A surface built largely from helices, with leucines, valines, alanines and tyrosines set among charged side chains, poses a double problem: a binder has to fit the nonpolar contours while also accommodating the polar groups. Here that surface belonged to a Streptomyces protein containing an RNA polymerase sigma factor 70 region 4 type 2 domain.

Target sequence: MPGHLSHARLAPPRPTPPWSRSVTHTVHSPHPYADPAYRSLARLLALAVAEELESMPAAQRQVLVLRYYADLPIREIALVLHVPEGTIKSRLHTAQAAMRARLRQVKVI

Starting minibinder, 94 residues: PSKERLKELKEEFEKKVDEGNIDEIYEVMGKIFQEYYEYMKENPDDEEILEEILEGLQKLKDKFPEYFFAFTLLFFLEFEEEEEEEEEEEEEEE

Backbone model:
């Protein structure tokens, strides 16, 4: 396999605080949202994750659970499910892409 | 990045989990992920720090498993570089 070129190109961006994205439009509006319904970006993001997990195919959900809830490396997921590693990698990539798309909808417009 | 800083964040995280403030849990977890990824760039062989971090996160998993899963996935997607795929998708149209 070729070397990991995308590794060097994609330095992970630092997390952007949610308030900095929403404030860039109206800096002179001093009152942030005081409404309790708007105070928990963390709860909103967690709800979005749960909704996407419920909507995705079971095979994709399963690999996300094993990888991120059970903390299994890909080769062990493949052994547990009796599926080749390449299939696990592909399934995980598809599930991650779907989750990223869902989370972008929540964080950005 | 330092191992001591990660251990301090782990202890703070455990306190926030005990207090049950989801927003503070989220914030501290984000700091843990940021420091962990920076630390591992310089110390890729240190499996003990990963185990230490996972022990800290276990408290969240036990008490709020749905938030554990959601935030873990969230932060891995944010901080984890995409692993190189073994499949080559070179399609050339000539």
């Amino acid at each position: 396999m070729p070397g990991h070129l995308s590794h060097a190109r994609l330095a992970p961006p630092r997390p952007t605080p949610p308030w900095s994205r929403s404030v860039t439009h109206t800096v002179h509006s001093p009152h942030p949202y005081a409404d309790p319904a708007y105070r928990s970006l963390a709860r909103l993001l967690a709800l979005a994750v749960a909704e996407e997990l419920e909507s995705m195919p079971a095979a994709q959900r399963q690999v996300l659970v094993l990888r991120y809830y059970a903390d299994l490396p890909i080769r062990e997921i493949a052994l547990v499910l009796h599926v080749p590693e390449g299939t696990i990698k592909s399934r995980l990539h598809t599930a991650q892409a779907a989750m990223r798309a869902r989370l972008r909808q929540v964080k950005v417009i | 990045p330092s191992k001591e800083r990660l251990k301090e964040l782990k202890e703070e995280f455990e306190k926030k989990v005990d207090e049950g403030n989801i927003d503070e849990i989220y914030e501290v977890m984000g700091k843990i992920f940021q420091e962990y990824y920076e630390y591992m760039k310089e110390n890729p062989d240190d499996e003990e720090i990963l185990e230490e971090i996972l022990e800290g996160l276990q408290k969240l998993k036990d008490k709020f498993p749905e938030y554990f899963f959601a935030f873990t996935l969230l932060f891995f997607l944010e901080f984890e570089e995409e692993e190189e795929e073994e499949e080559e998708e070179e399609e050339e149209e000539e």

Every structure and every effect on binding described here came from computation, not from an experiment. Each mutant was made from, and compared with, the best design up to that point, which I call the baseline.

The first mutant, F76E, replaced a phenylalanine in binder helix 4 that lay against target Y68. The result was a predicted loss. Glutamate still touched Y68, but the binder shifted, so the contacts alone did not explain the outcome.

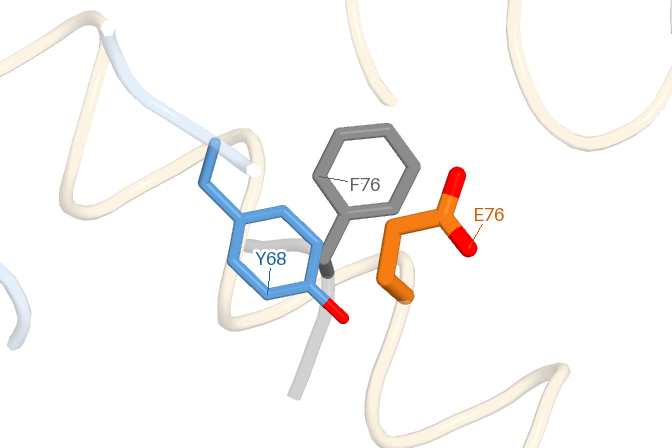
F76E beside target Y68, with the old side chain in gray, the new one in orange and target residues in blue. The close-ups each come from a single predicted structure, whose polar contacts are dashed; the discussion ignores those that don't recur across predictions.

F69E+L77V+E81Q altered the same helix. Binder F69 had nestled among target L53, L64, V65, Y68 and Y69, L77 had rested on target Q96, M99 and R100, and E81 had grazed target P12. The modelled interface deteriorated sharply, leaving no reliable placement for the binder. Burying a carboxylate among nonpolar groups was a plausible cause, though the substitutions were not separated here.

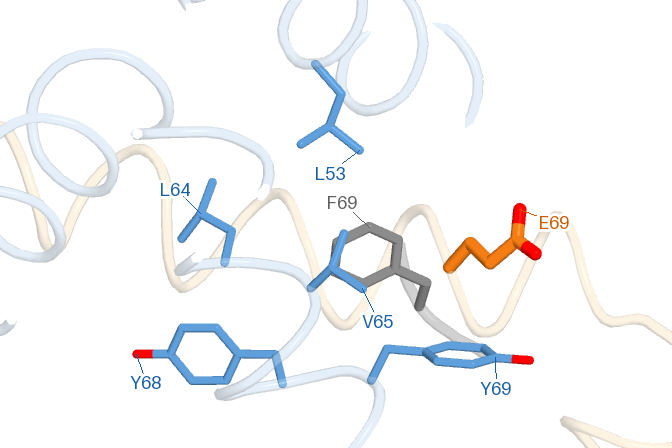
F69E overlaid on the baseline pose, with target L53, L64, V65, Y68 and Y69.

A70M enlarged a helix 4 alanine that sat against target A46 and V49. A large predicted loss followed, and the binding mode became uncertain. Alanine lets helices approach closely, and methionine probably needed more room than there was.

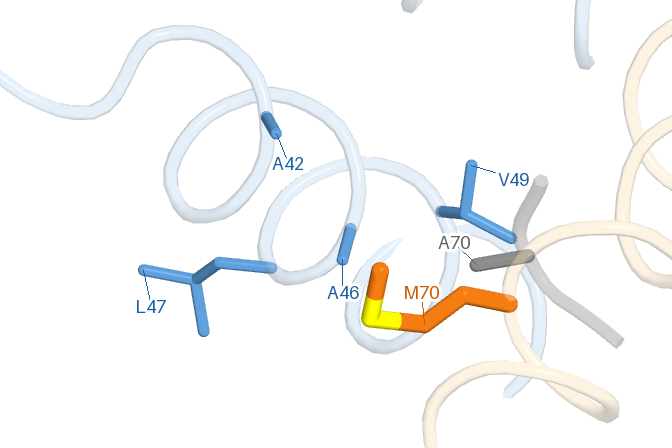
A70M overlaid on the baseline pose, near target A42, A46, L47 and V49.

I22Q+L74I+L77W changed binder I22, in helix 2 against target R43, along with L74, against target L45 and L103, and L77, against target Q96, M99 and R100. The predicted loss was severe, with no trustworthy complex to inspect. Added polarity, altered branching or tryptophan's bulk could each have contributed.

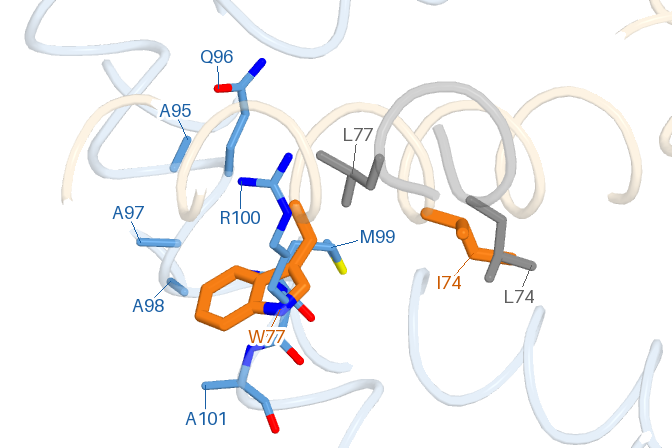
L74I and L77W overlaid on the baseline pose, along target residues A95 to A101.

Y26Q removed a helix 2 aromatic ring that covered target A42 and L45. The modelled interface deteriorated greatly, and the binder's position was left in doubt. Flexible, polar glutamine was presumably a poor cover for that nonpolar patch.

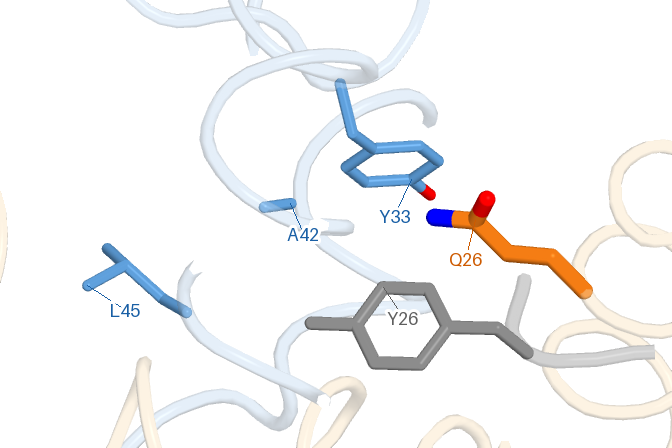
Y26Q with target Y33, A42 and L45.

L77V, now alone, shortened the binder leucine that reached target Q96, M99 and R100. This was enough for a large predicted loss, without a dependable pose. Valine may have been too short to reach the methionine and the aliphatic stems of its neighbours, and it is also less suited to a helix.

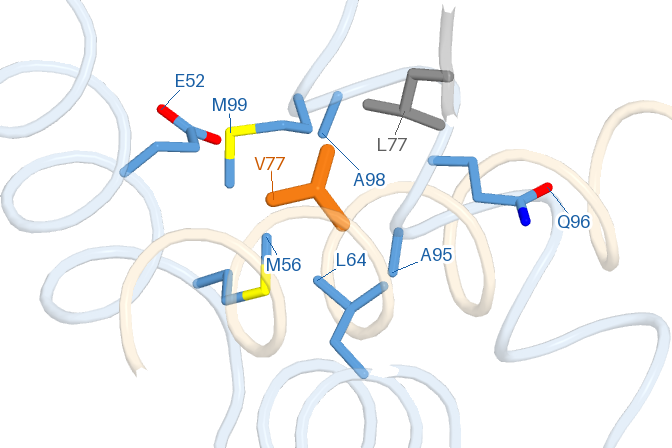
L77V overlaid on the baseline pose, with target residues including L64, Q96 and M99.

F69V put a small, branched side chain where the binder's ring had met target L53, L64, V65, Y68 and Y69. It brought a heavy predicted loss, and no arrangement was convincing. Being nonpolar was apparently insufficient, as valine probably left much of the pocket empty.

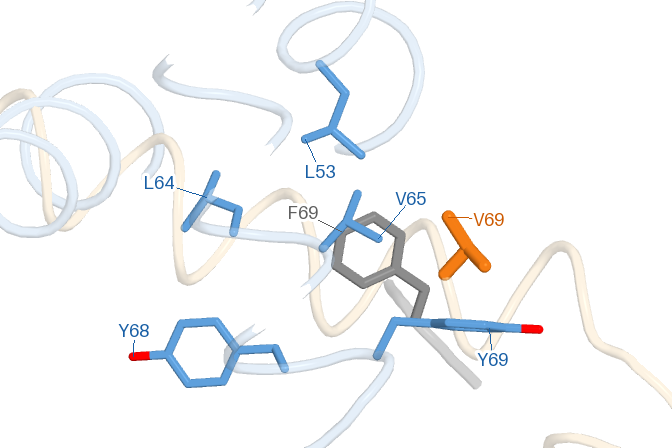
F69V overlaid on the baseline pose, among target L53, L64, V65, Y68 and Y69.

Next door, F68M replaced the binder ring that leaned on target Y69. The modelled interface deteriorated badly, and its geometry could not be trusted. A flat aromatic face may have suited that tyrosine better than a flexible thioether.

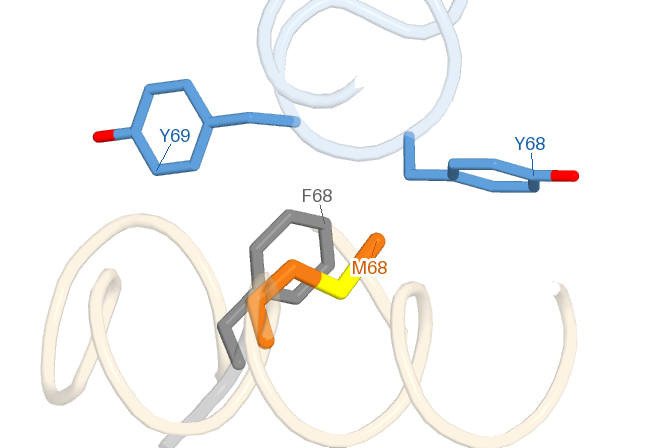
F68M overlaid on the baseline pose, beside target Y68 and Y69.

L77S put a small hydroxyl-bearing residue in place of the leucine facing target Q96, M99 and R100. The predicted loss was large, and the binder found no clear seat. Together with valine, serine suggested that this position needed nonpolar reach.

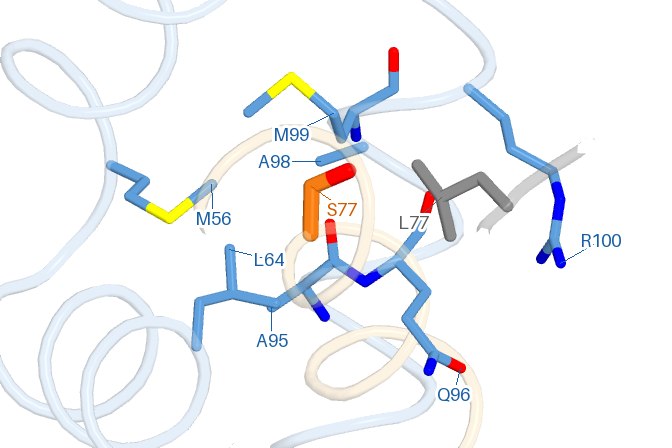
L77S overlaid on the baseline pose, with target residues including Q96, M99 and R100.

F69L exchanged the ring among target L53, L64, V65, Y68 and Y69 for leucine. The modelled interface improved, and this mutant replaced the starting design as the baseline. In a shifted pose, leucine kept target L53, Y68 and Y69 but gave up L64 and V65. Longer than valine and less bulky than phenylalanine, it may have filled the pocket adequately while letting the helix settle better.

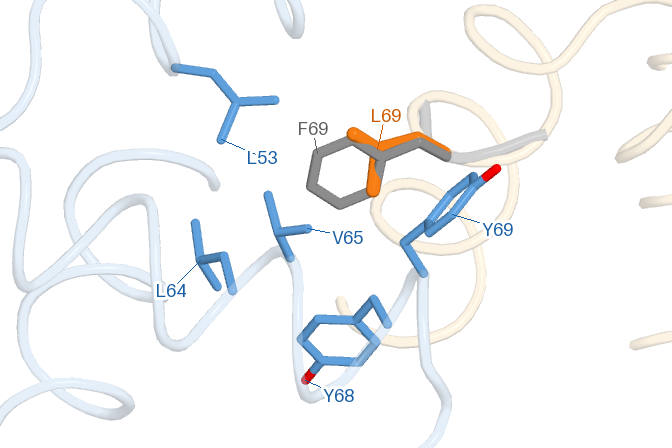
F69L among target L53, L64, V65, Y68 and Y69.

F76E was then made on the F69L baseline, where binder F76 still lay against target Y68. This time it gave a predicted gain and was carried forward. Glutamate retained the Y68 contact, and the binder moved again. Since the same substitution had been unfavourable in the starting design, its effect depended on binder position 69, perhaps because the reseated helix offered the carboxylate different surroundings.

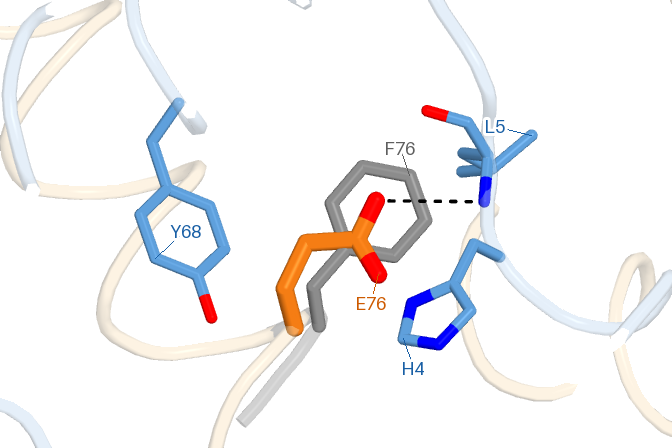
F76E with the previous binder overlaid on the new pose, near target H4, L5 and Y68.

A70L introduced leucine at the binder alanine facing target A46 and V49. The modelled interface deteriorated steeply, with no credible docking geometry. As with methionine, crowding was the likely reason.

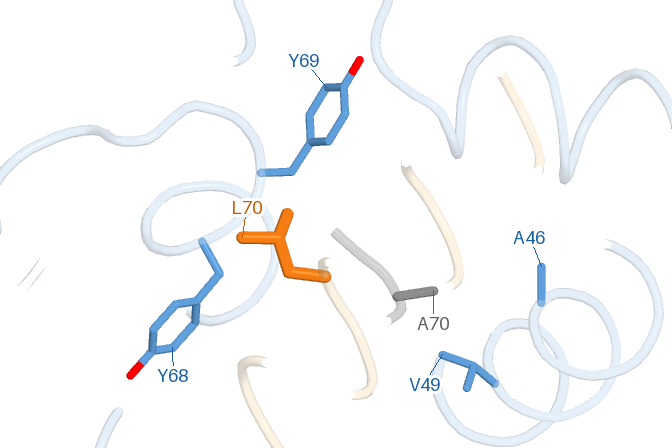
A70L with target A46, V49, Y68 and Y69.

L69Y placed a phenol ring at binder position 69, where leucine by now touched target W19 as well as L53, Y68 and Y69. The outcome was a large predicted loss and an unresolved pose. Tyrosine may have been too long for the pocket, or may have buried its hydroxyl without a partner.

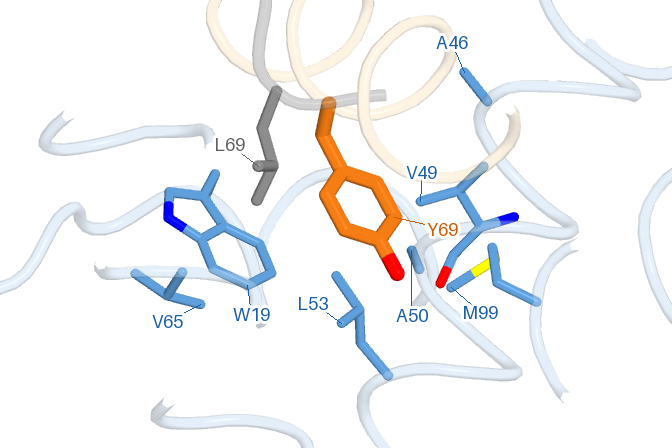
L69Y overlaid on the baseline pose, with target residues including W19, V49, L53 and V65.

K7L changed a lysine in binder helix 1 that had no consistent contact with the target. Predicted binding was essentially unchanged, and the substitution was not kept. Leucine did not engage the target either, which probably explained the indifference.

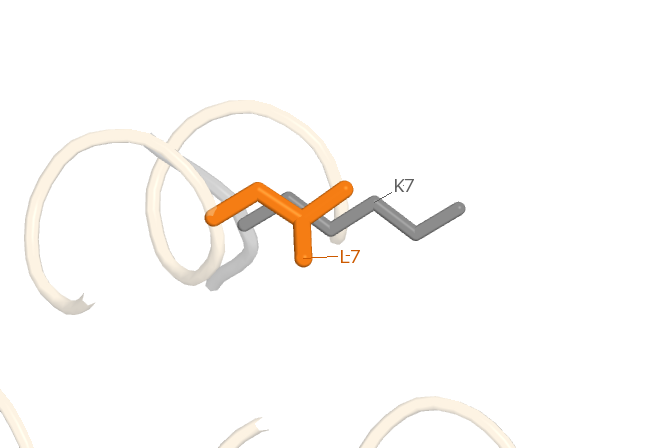
K7L on the binder, with no target residue near enough to be drawn.

D23N turned a helix 2 carboxylate, hydrogen-bonded to target S40, into an amide. The predicted loss was large, and the binder could no longer be placed with confidence. The two residues are nearly the same size, so the charge or the stronger hydrogen-bond acceptance of aspartate probably mattered.

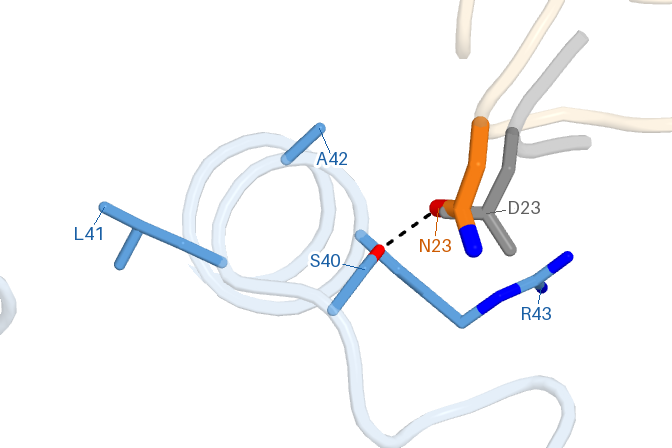
D23N beside target S40, L41, A42 and R43.

L73I+E80M+E91A returned to helix 4. Binder L73 had touched target Y68, E80 had hydrogen-bonded to target Y68 and Q96, and E91 had no lasting partner. The modelled interface improved, making this the new baseline. The pose shifted, and I73 met target L53 as well as Y68. M80 lost the hydrogen bonds and only brushed target Q96 and R100, while A91 remained unengaged. Better packing at position 73 could have outweighed the lost bonds, but no substitution could be credited individually.

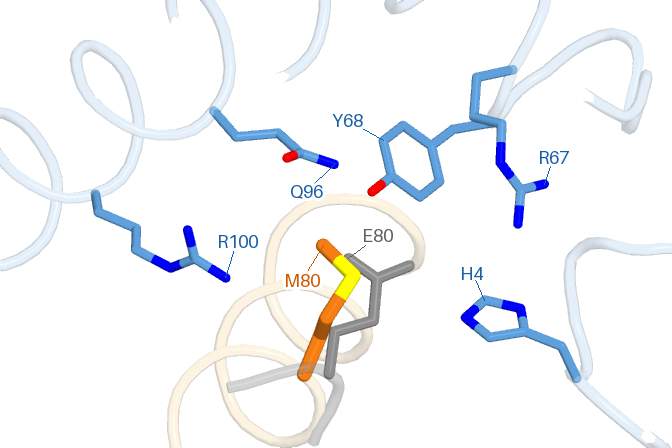
E80M with target H4, R67, Y68, Q96 and R100.

E24R reversed the charge of a helix 2 residue that made no persistent target contact. The modelled interface held about level, and the baseline stayed as it was. Arginine found no steady partner either, so this position seemed to lie outside the interface despite adjoining binder D23.

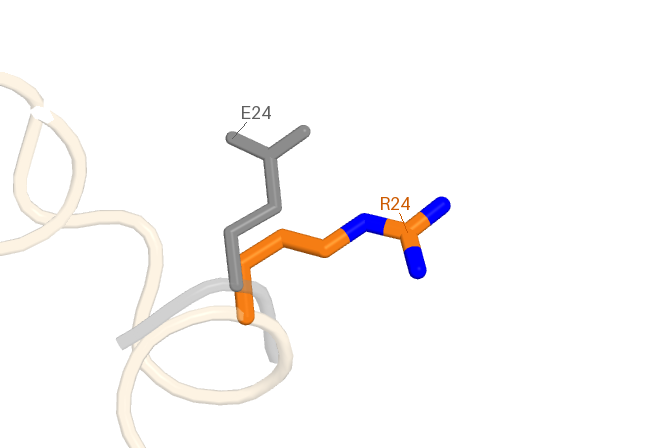
E24R on the binder, with no target residue close enough to show.

A70L was made again on the updated baseline, whose alanine still faced target A46 and V49. Once more there was a large predicted loss. The binder shifted, with leucine touching target V27 and A50 in addition to A46 and V49, and binder I73 picking up target V49. The added contacts did not amount to a better fit, probably because the larger side chain displaced the helix from its preferred seat.

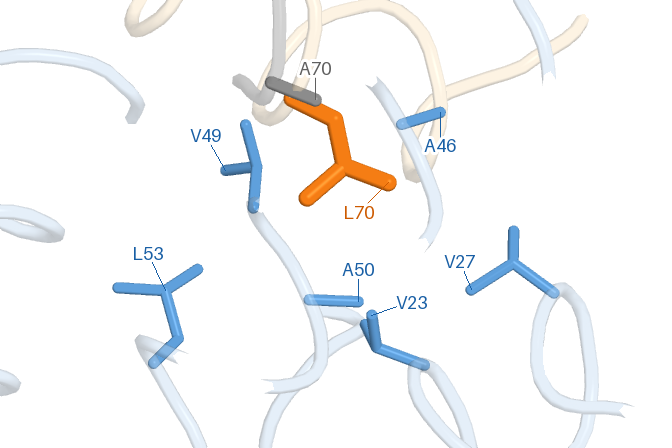
A70L among target V23, V27, A46, V49, A50 and L53.

The best design overall was F69L+L73I+F76E+E80M+E91A, a large predicted gain over the start, with a confidently modelled interface.

Final sequence: PSKERLKELKEEFEKKVDEGNIDEIYEVMGKIFQEYYEYMKENPDDEEILEEILEGLQKLKDKFPEYFLAFTILFELEFMEEEEEEEEEEAEEE

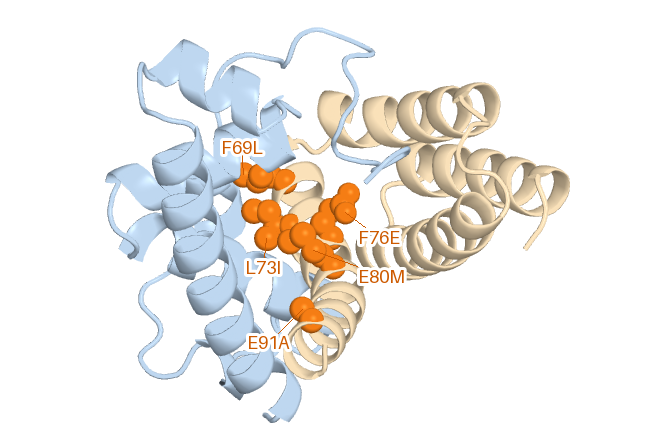
The whole final complex, with the target in pale blue, the binder in pale orange and side chains that differ from the start as orange spheres.

For this target, the predictions favored a closely fitted nonpolar face on binder helix 4. That meant leucine at 69 against target L53, Y68 and Y69, a small alanine at 70 against target A46 and V49, phenylalanine at 68 on target Y69, and leucine at 77 reaching target Q96, M99 and R100. Binder I73 and L74 extended that face, although neither position was varied alone. On helix 2, the favored residues were an aromatic Y26 over target A42 and L45 and a charged D23 bonded to target S40.

Around that core, glutamate at binder position 76 was favored only with L69 in place, and in the final model it hydrogen-bonded to target S6. That model also had salt bridges from binder E78 to target K107 and from binder E81 to target R100, and helices 2 and 3 gathered around target L5, though none of these contributions was isolated. The changes to avoid, by these predictions, were extra bulk at binder position 70, shorter side chains at 77, valine or tyrosine at 69, loss of the rings at 26 or 68, and an amide at 23.